# Shaping a minibinder against the CutC homolog, swap by swap

A phenylalanine stands out near the N terminus of our target, the copper homeostasis protein cutC homolog from Sarcopterygii. Its ring projects from a β-strand, and our starting design, a 67-residue minibinder, holds it between a helix and a strand of its own.

The target sequence: MLTGMADSFLMEVCVDSLESAINAERGGAGRIELCSSLLEGGVTPSLGLLQVTKQSVKIPVFVMIRPRGGDFLYTDQEVEVMRADIKLAKANGADGIVFGVLTEDGRVDSELSAELLAESRPLPVTFHRGKLTFKSLFHMKIKSTGLEAASKMSQ

The starting binder: MRRKRTKLIPMEFQTTDLKEIIKKVKETLRVRGIDPDKDGVIATIELVGNRAEVEVEYLTDDEDDED

The predicted pose of the binder on its target:
Amino acid sequence: MLTGMADSFLMEVCVDSLESAINAERGGAGRIELCSSLLEGGVTPSLGLLQVTKQSVKIPVFVMIRPRGGDFLYTDQEVEVMRADIKLAKANGADGIVFGVLTEDGRVDSELSAELLAESRPLPVTFHRGKLTFKSLFHMKIKSTGLEAASKMSQ
Amino acid sequence: MRRKRTKLIPMEFQTTDLKEIIKKVKETLRVRGIDPDKDGVIATIELVGNRAEVEVEYLTDDEDDED
């Protein structure tokens, strides 16, 4: 085995408070997934929480973009909230974006996902379904065209 | 043009100690023949009460390389 690799294991911890973010970093987390109301599955965190968390930890902070609890079937107005929140997260120091959107039949909404991916550039994006209720996990391969989303690198 | 495949492994542990969770995740991967020190291993952890729900995502080299 060639030894060109430094450390390829990344622990990401989902947190909904400043204290938890600091504790996760102390516990060895390499990245934070920041949200609010984690007991309800997580929703978009306040900008204040984002700003102070970024000031308080050195590891990357990915921001959950989820306008409400419940399903992942958003109205056009809720999508507009997601777009605005992505813009605000980017302006306020987010290192990455986490979102998930589904169609009525439970499949990934690839068209809407592509729109939100475009809104998120140049930040790396992780597709997230919150607290999953499906037995079969799915994942969406998201290729960053022109931007390398290096999971072990942070800004 | 190279493609890597993403694999997902769900895990659950009866601890909220992050250092212990990392150790258990790495041991589980080794038992399955997966090198936890490979590029692209991400363990995403959610603490639920006294337990941890973990999803491990890793990249595997793929024989369908177009080179």

Every structure and every effect on binding described here comes from computation, and none from experiment.

The phenylalanine is target F9. Binder I22, V25 and K26 meet it from the helix, and binder V41 and A43 from the second strand. That strand also pairs with the target, with V41, A43 and I45 making backbone hydrogen bonds along target S8, L10, E12 and C14. All swaps are in the binder, and each mutant is made from the current lead, the best design so far.

## 1. K4→R and D37→S

Q: K4, in the first strand, has no lasting contact with the target, while loop residue D37 makes a backbone hydrogen bond to target S8. Would the mutant with K4→R and D37→S bind more weakly than the starting design, or more strongly?

A: More weakly, the prediction says. The mutant cannot be placed reliably on the target. Aspartate may help shape the loop, but either swap could be responsible.

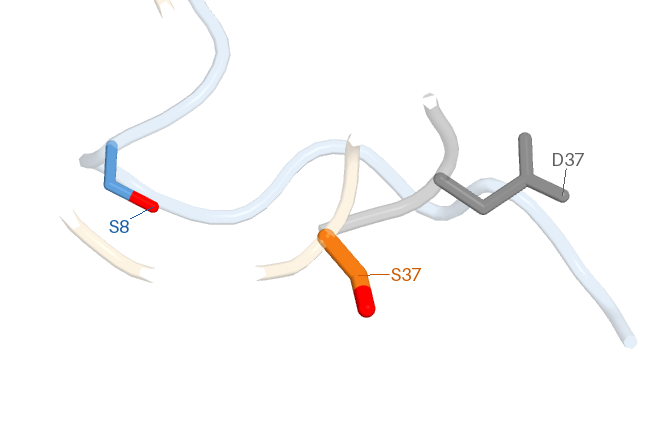
D37→S beside target S8, with the old side chain in gray, the new one in orange and the target in blue. Each close-up shows one of several predicted models, with close polar atoms joined by dashes; the text goes by what most predictions agree on, which may be fewer bonds.

## 2. A43→S and V48→E

Q: A43 rests against target F9 and pairs its backbone with target L10 and E12. V48, farther along the second strand, has no regular partner. What is the expected outcome of A43→S with V48→E?

A: Binding is predicted to diminish, and no trustworthy arrangement emerges. A hydroxyl may be unwelcome beside the aromatic ring, though the new charge at position 48 could also matter.

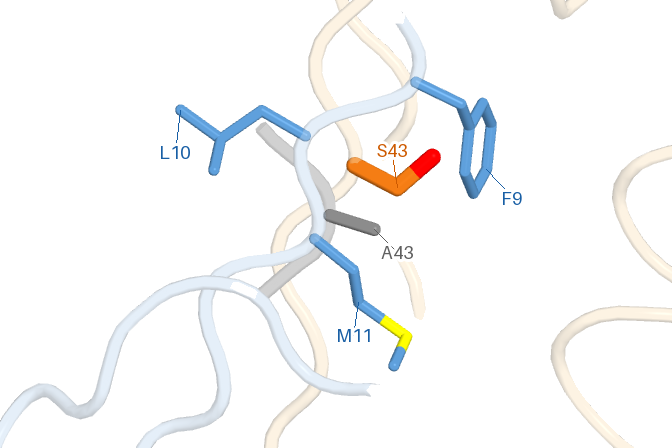
A43→S with target F9, L10 and M11.

## 3. D37→R and V41→A

Q: D37 and V41 both hydrogen-bond to target S8, and V41 also pairs with target L10 and leans on F9. Where does the mutant with D37→R and V41→A stand relative to the current lead?

A: Behind it in predicted binding, with its position uncertain. Alanine would offer the ring less surface, and arginine reverses a loop charge. We cannot separate the two effects.

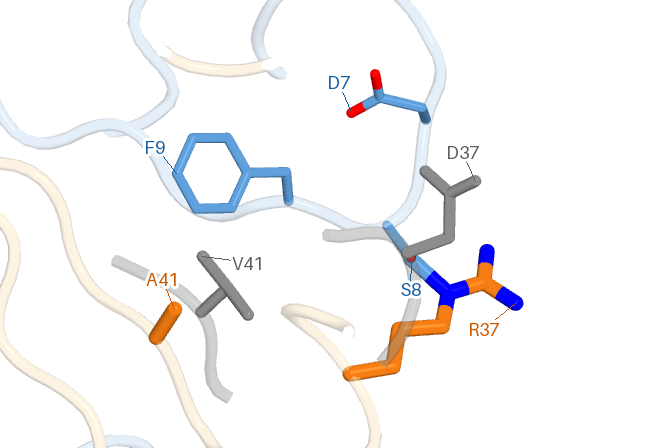
V41→A and D37→R near target D7, S8 and F9.

## 4. V41→L

Q: Now take V41 alone, with its backbone bonds and its contact with target F9. True or false: V41→L would outperform the current lead?

A: False, it is predicted to underperform. The complex is too uncertain to read contacts from. Leucine is hydrophobic too, but it is longer and lacks the β-branching that suits a strand, so shape may matter here.

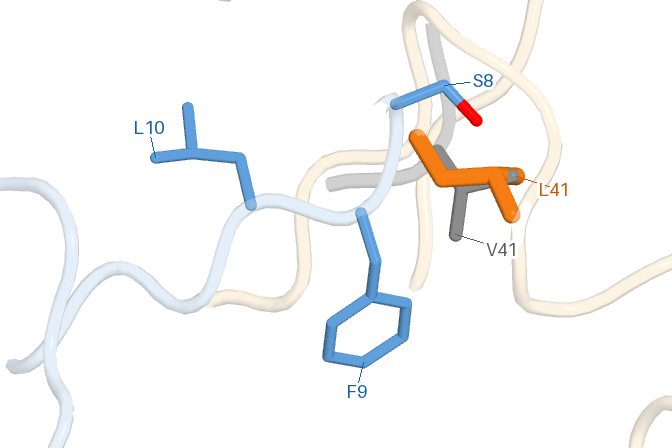
V41→L with target S8, F9 and L10.

## 5. V41→N

Q: Suppose the same valine beside target F9 becomes polar. Would V41→N bind more weakly than the current lead, or more strongly?

A: More weakly, by prediction, and again without a dependable placement. Asparagine is a poor strand former and a poor partner for a nonpolar ring. Taken together, the alanine, leucine and asparagine mutants suggest that this position prefers valine's compact, branched shape.

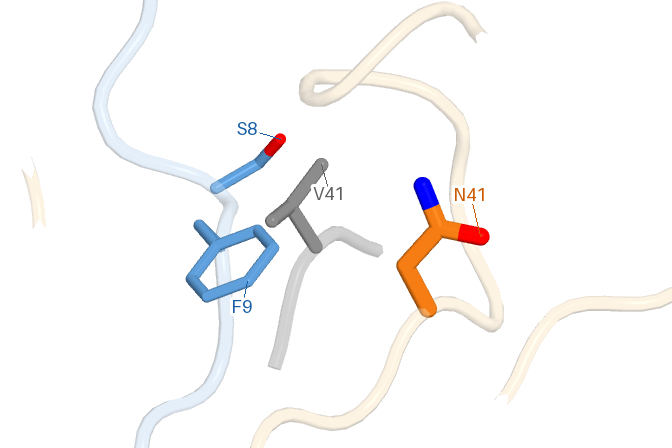
V41→N next to target S8 and F9.

## 6. R5→L and L8→S

Q: In the binder's first strand, R5 makes no sustained contact and L8 only grazes target F138. What should we expect from R5→L with L8→S?

A: Diminished binding is the prediction, with no clear binding geometry. Such sparse contacts do not explain the loss, which might arise within the binder's own fold.

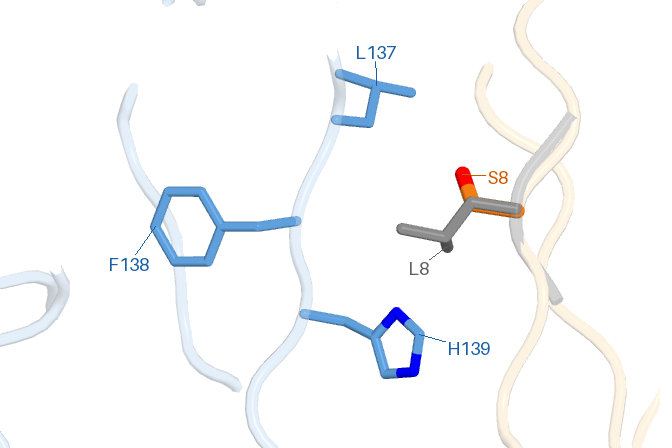
L8→S with target L137, F138 and H139.

## 7. V48→Y

Q: V48 lies beyond the paired stretch of the second strand and does not consistently reach the target. Can you tell me where V48→Y stands against the current lead?

A: Behind it, as computed. The mutant finds no convincing position, and there is no lost valine contact to blame. Perhaps the binder's sheet accommodates valine better than a bulky ring.

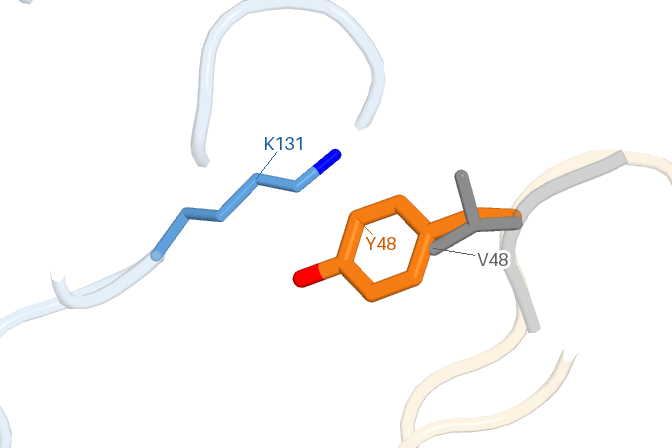
V48→Y with target K131.

## 8. L8→V and K19→M

Q: Binder L8 brushes target F138, and helix residue K19 lightly meets target R26 and G27. True or false: L8→V with K19→M would outperform the current lead?

A: False, it is expected to bind less well, and its contacts cannot be assigned. Both mutants that replace L8 lose ground, hinting that leucine is useful, but each carries a second swap. The starting design remains the current lead.

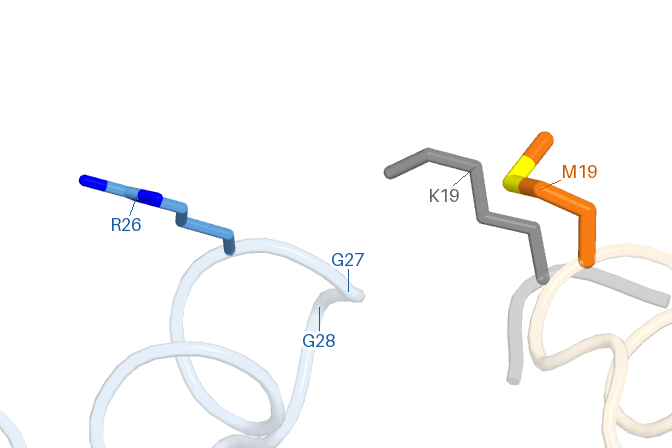
K19→M beside target R26, G27 and G28.

## 9. G40→P

Q: G40 sits in the loop just before the second strand, in marginal contact with target S8. Would G40→P bind more weakly than the current lead, or more strongly?

A: More strongly, according to the prediction, and this mutant becomes the current lead. P40 itself still only skims target S8, but the binder shifts and its P36 gains a backbone hydrogen bond to that serine. Glycine is flexible and proline is constrained, so the swap plausibly holds the loop in a shape that suits strand pairing.

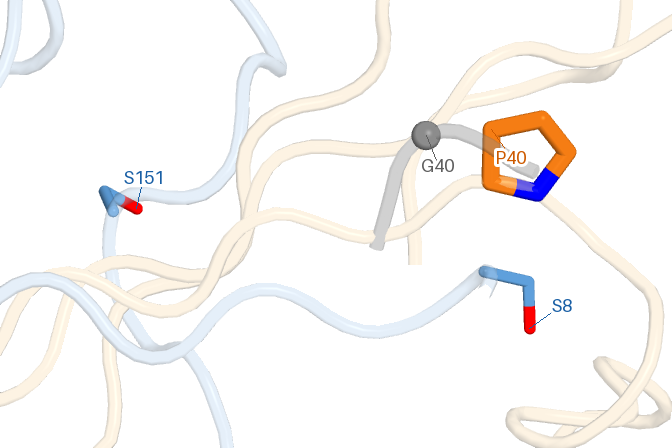
G40→P with target S8 and S151.

## 10. L18→H and L29→I

Q: On the helix, L18 now sits against target M11, V13 and G27, while L29 just reaches target F9. What is the expected outcome of L18→H with L29→I?

A: Predicted binding falls. In the shifted complex, H18 keeps those partners and adds target A24, I29 has no steady contact, and binder E46 loses target L132. A polar histidine may suit this hydrophobic patch poorly despite touching it, though the isoleucine could share the blame.

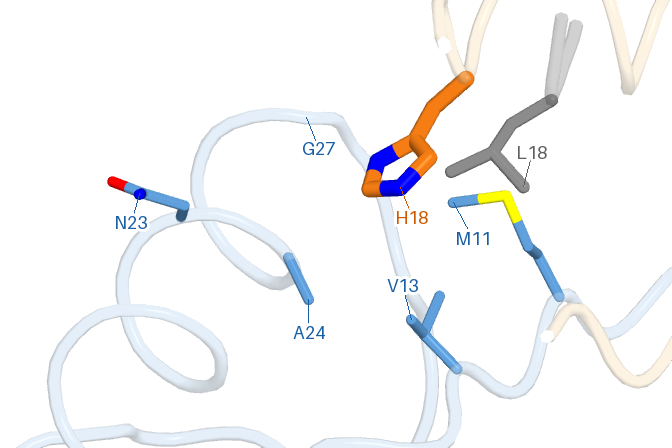
L18→H among target M11, V13, N23, A24 and G27.

## 11. L29→Y and E46→I

Q: L29 lies at the fringe of target F9, and E46, on the second strand, lies against target L38 and L132. Where does L29→Y with E46→I stand relative to the current lead?

A: Far behind in computed binding, with no credible placement. Tyrosine may crowd the space around the helix, and isoleucine removes a long, charged side chain from the interface. Neither swap is tested alone.

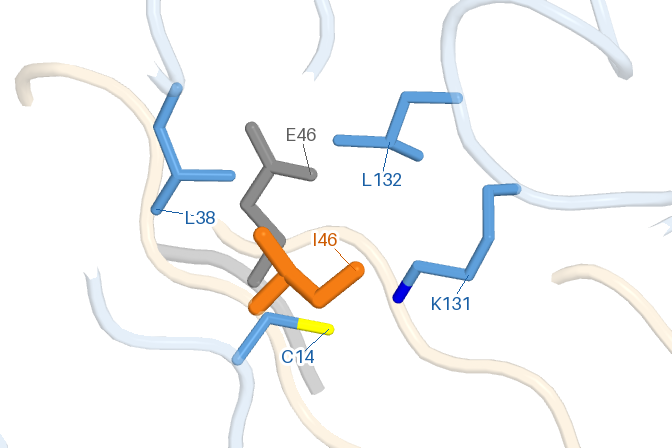
E46→I with target C14, L38, K131 and L132.

## 12. D39→Q

Q: Loop residue D39 has only a glancing contact with target S8 in the current lead. True or false: D39→Q would bind better?

A: False, the two are predicted to roughly tie, so the swap is not kept. The binder moves, Q39 makes a backbone hydrogen bond to target S8, and binder L8 meets target R129. Extra contacts need not add up to a better design.

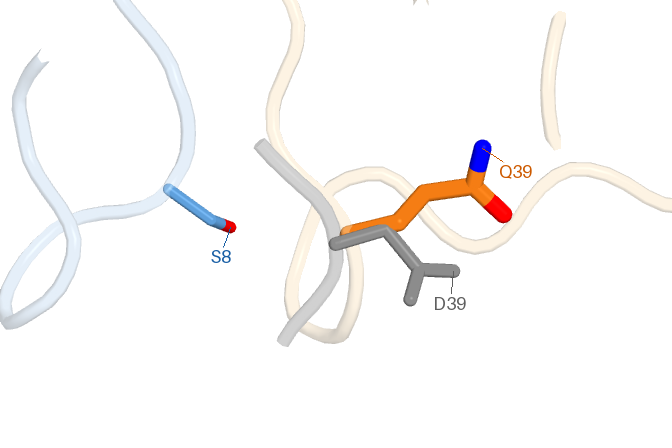
D39→Q beside target S8.

## 13. V48→Y and E66→M

Q: Neither V48 nor E66, in the binder's tail, keeps hold of the target. With P40 in place, would V48→Y with E66→M bind more weakly than the current lead, or more strongly?

A: More weakly, as modelled. The binder repositions and Y48 reaches target L39, while M66 stays unengaged. Tyrosine also loses on its own in mutant 7, which makes it the likelier cause, although its new contact does not tell us why.

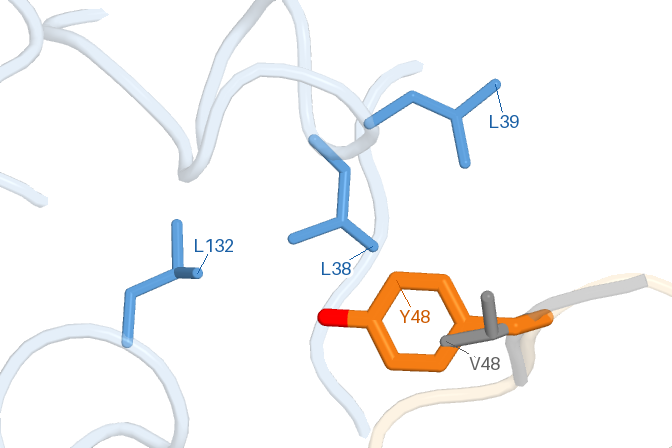
V48→Y with target L38, L39 and L132.

## 14. L29→R

Q: Consider L29 by itself, a helix residue in faint contact with target F9. What do you expect of L29→R?

A: Predicted binding drops sharply, and the complex is left undefined. So light a contact hardly accounts for that. Leucine may instead support the binder's core near the ring, which would also fit the losses in the mutants carrying isoleucine or tyrosine here.

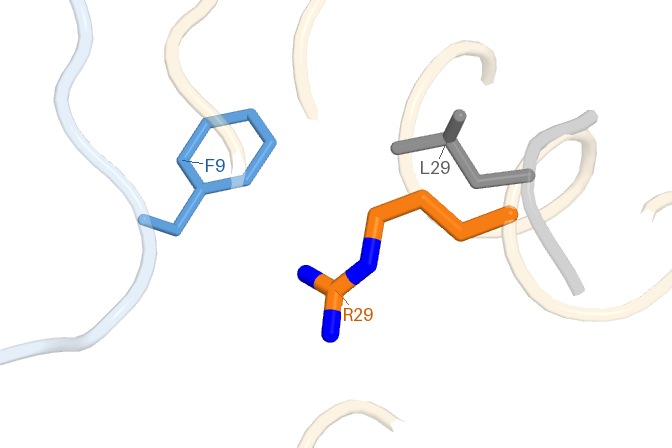
L29→R near target F9.

## 15. E12→K and L18→V

Q: The binder's own E12, in its first strand, has no stable target contact, whereas L18 covers target M11, V13 and G27. Where does E12→K with L18→V stand against the current lead?

A: Far behind, by prediction. K12 remains unengaged, and V18 touches target A24 and G27 but no longer M11 or V13. As the binder shifts, its I22, A43 and I45 gain contacts with target G28, M11 and V13, respectively. However, T44 loses its hydrogen bond and packing with target E12, and E46 loses target L132. Valine may be too short for leucine's job, though the charge reversal could contribute.

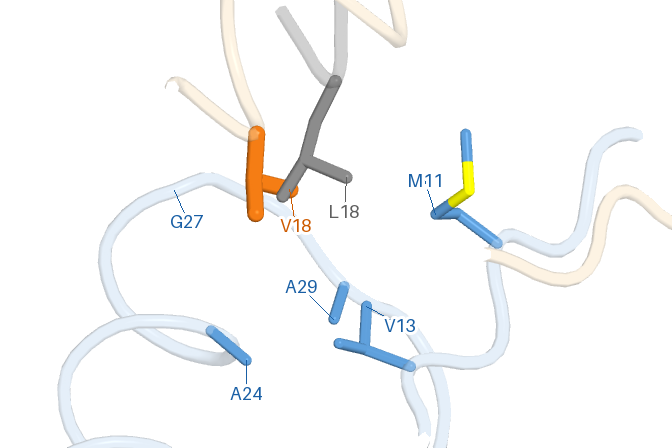
L18→V with target M11, V13, A24, G27 and A29.

## 16. E66→D

Q: E66, out in the tail, has no fixed partner on the target. True or false: E66→D would outperform the current lead?

A: False, computed binding is about level, and the lead is unchanged. The binder settles differently, but D66 finds no partner either. That seems reasonable for a swap that preserves charge outside the interface.

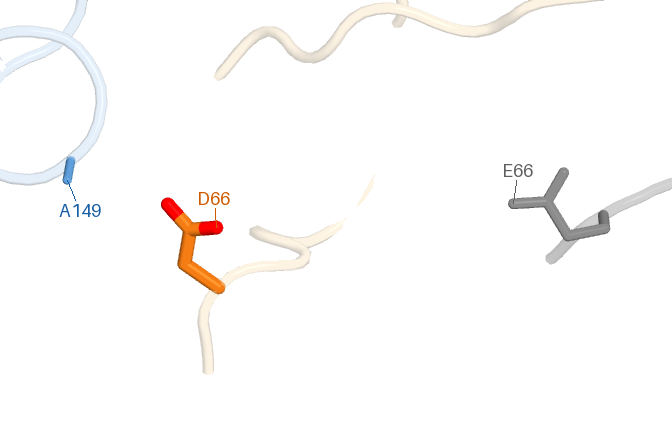
E66→D with target A149.

## 17. E46→R and E55→D

Q: E46 rests on target L38 and L132, and E55, in the third strand, grazes target R129 and K131. Would E46→R with E55→D bind more weakly than the current lead, or more strongly?

A: More strongly, the prediction says, and both swaps join P40 in the current lead. After a shift, R46 lies against target C14 and L38, D55 has no persistent contact, and binder L18 leaves target G27. Arginine's long aliphatic stem may fit this nonpolar surface while its charge stays exposed, but we cannot credit either swap alone.

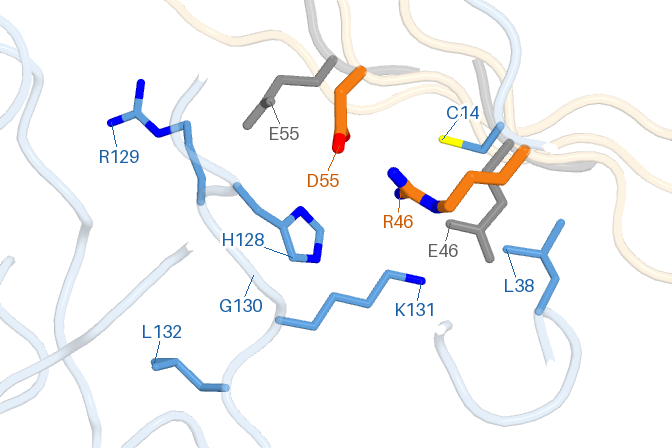
E46→R and E55→D with target C14, L38, R129, K131 and L132.

## 18. I22→Q and I45→V

Q: Helix residue I22 touches target F9 and M11. Strand residue I45 touches target M11 and V13 and pairs its backbone with target E12 and C14. What is the expected outcome of I22→Q with I45→V?

A: Predicted binding improves, and both swaps are kept. Q22 retains target F9 but gives up M11, V45 preserves all of isoleucine's partners, and a shift returns binder L18 to target G27. Less hydrophobic bulk around target M11 may let helix and strand settle better, though the separate contributions are unknown.

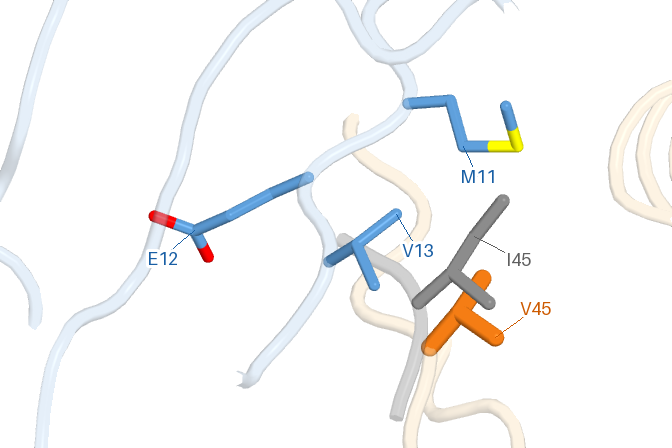
I45→V with target M11, E12 and V13.

## What this target wants from a binder

The best design carries I22→Q, G40→P, I45→V, E46→R and E55→D. Its predicted binding is far better than that of the start, and its interface is modelled with confidence.

Its sequence: MRRKRTKLIPMEFQTTDLKEIQKKVKETLRVRGIDPDKDPVIATVRLVGNRAEVDVEYLTDDEDDED

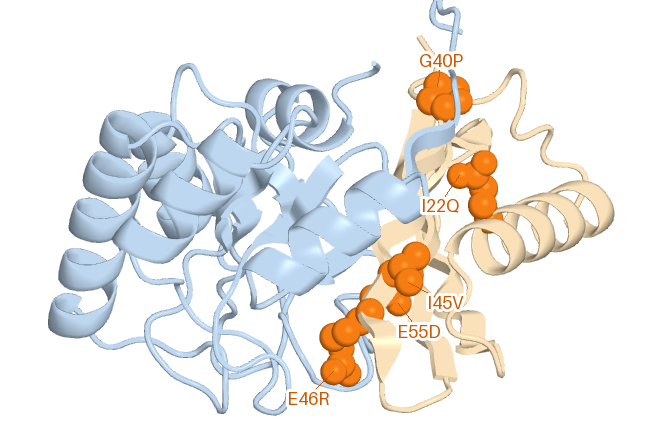
The whole final complex, with the target in pale blue, the binder in pale orange and the side chains that differ from the start as orange spheres.

The predictions favor a binder strand that pairs with the target backbone from S8 to C14, using compact nonpolar side chains at binder V41, A43 and V45. Between them, I42 covers target L10 and T44 hydrogen-bonds to target E12. Proline at binder position 40, leading into this strand, is the only gain traced to a single swap. At the other end, a long arginine at 46 meets target C14 and L38 and is favored together with D55.

On the binder's helix, the predictions favor leucine at 18 for the patch formed by target M11, V13, A24 and G27, and leucine at 29 despite its light contact. Binder Q22, V25 and K26 flank target F9, with the glutamine favored in company with V45, while loop residues P36 and D37 hold target S8.

They argue against a longer or polar side chain at binder position 41, arginine at 29 and tyrosine at 48. Less directly, since the evidence comes from paired swaps, they discourage a shorter or polar residue at 18, serine at 43, and replacing L8 or D37.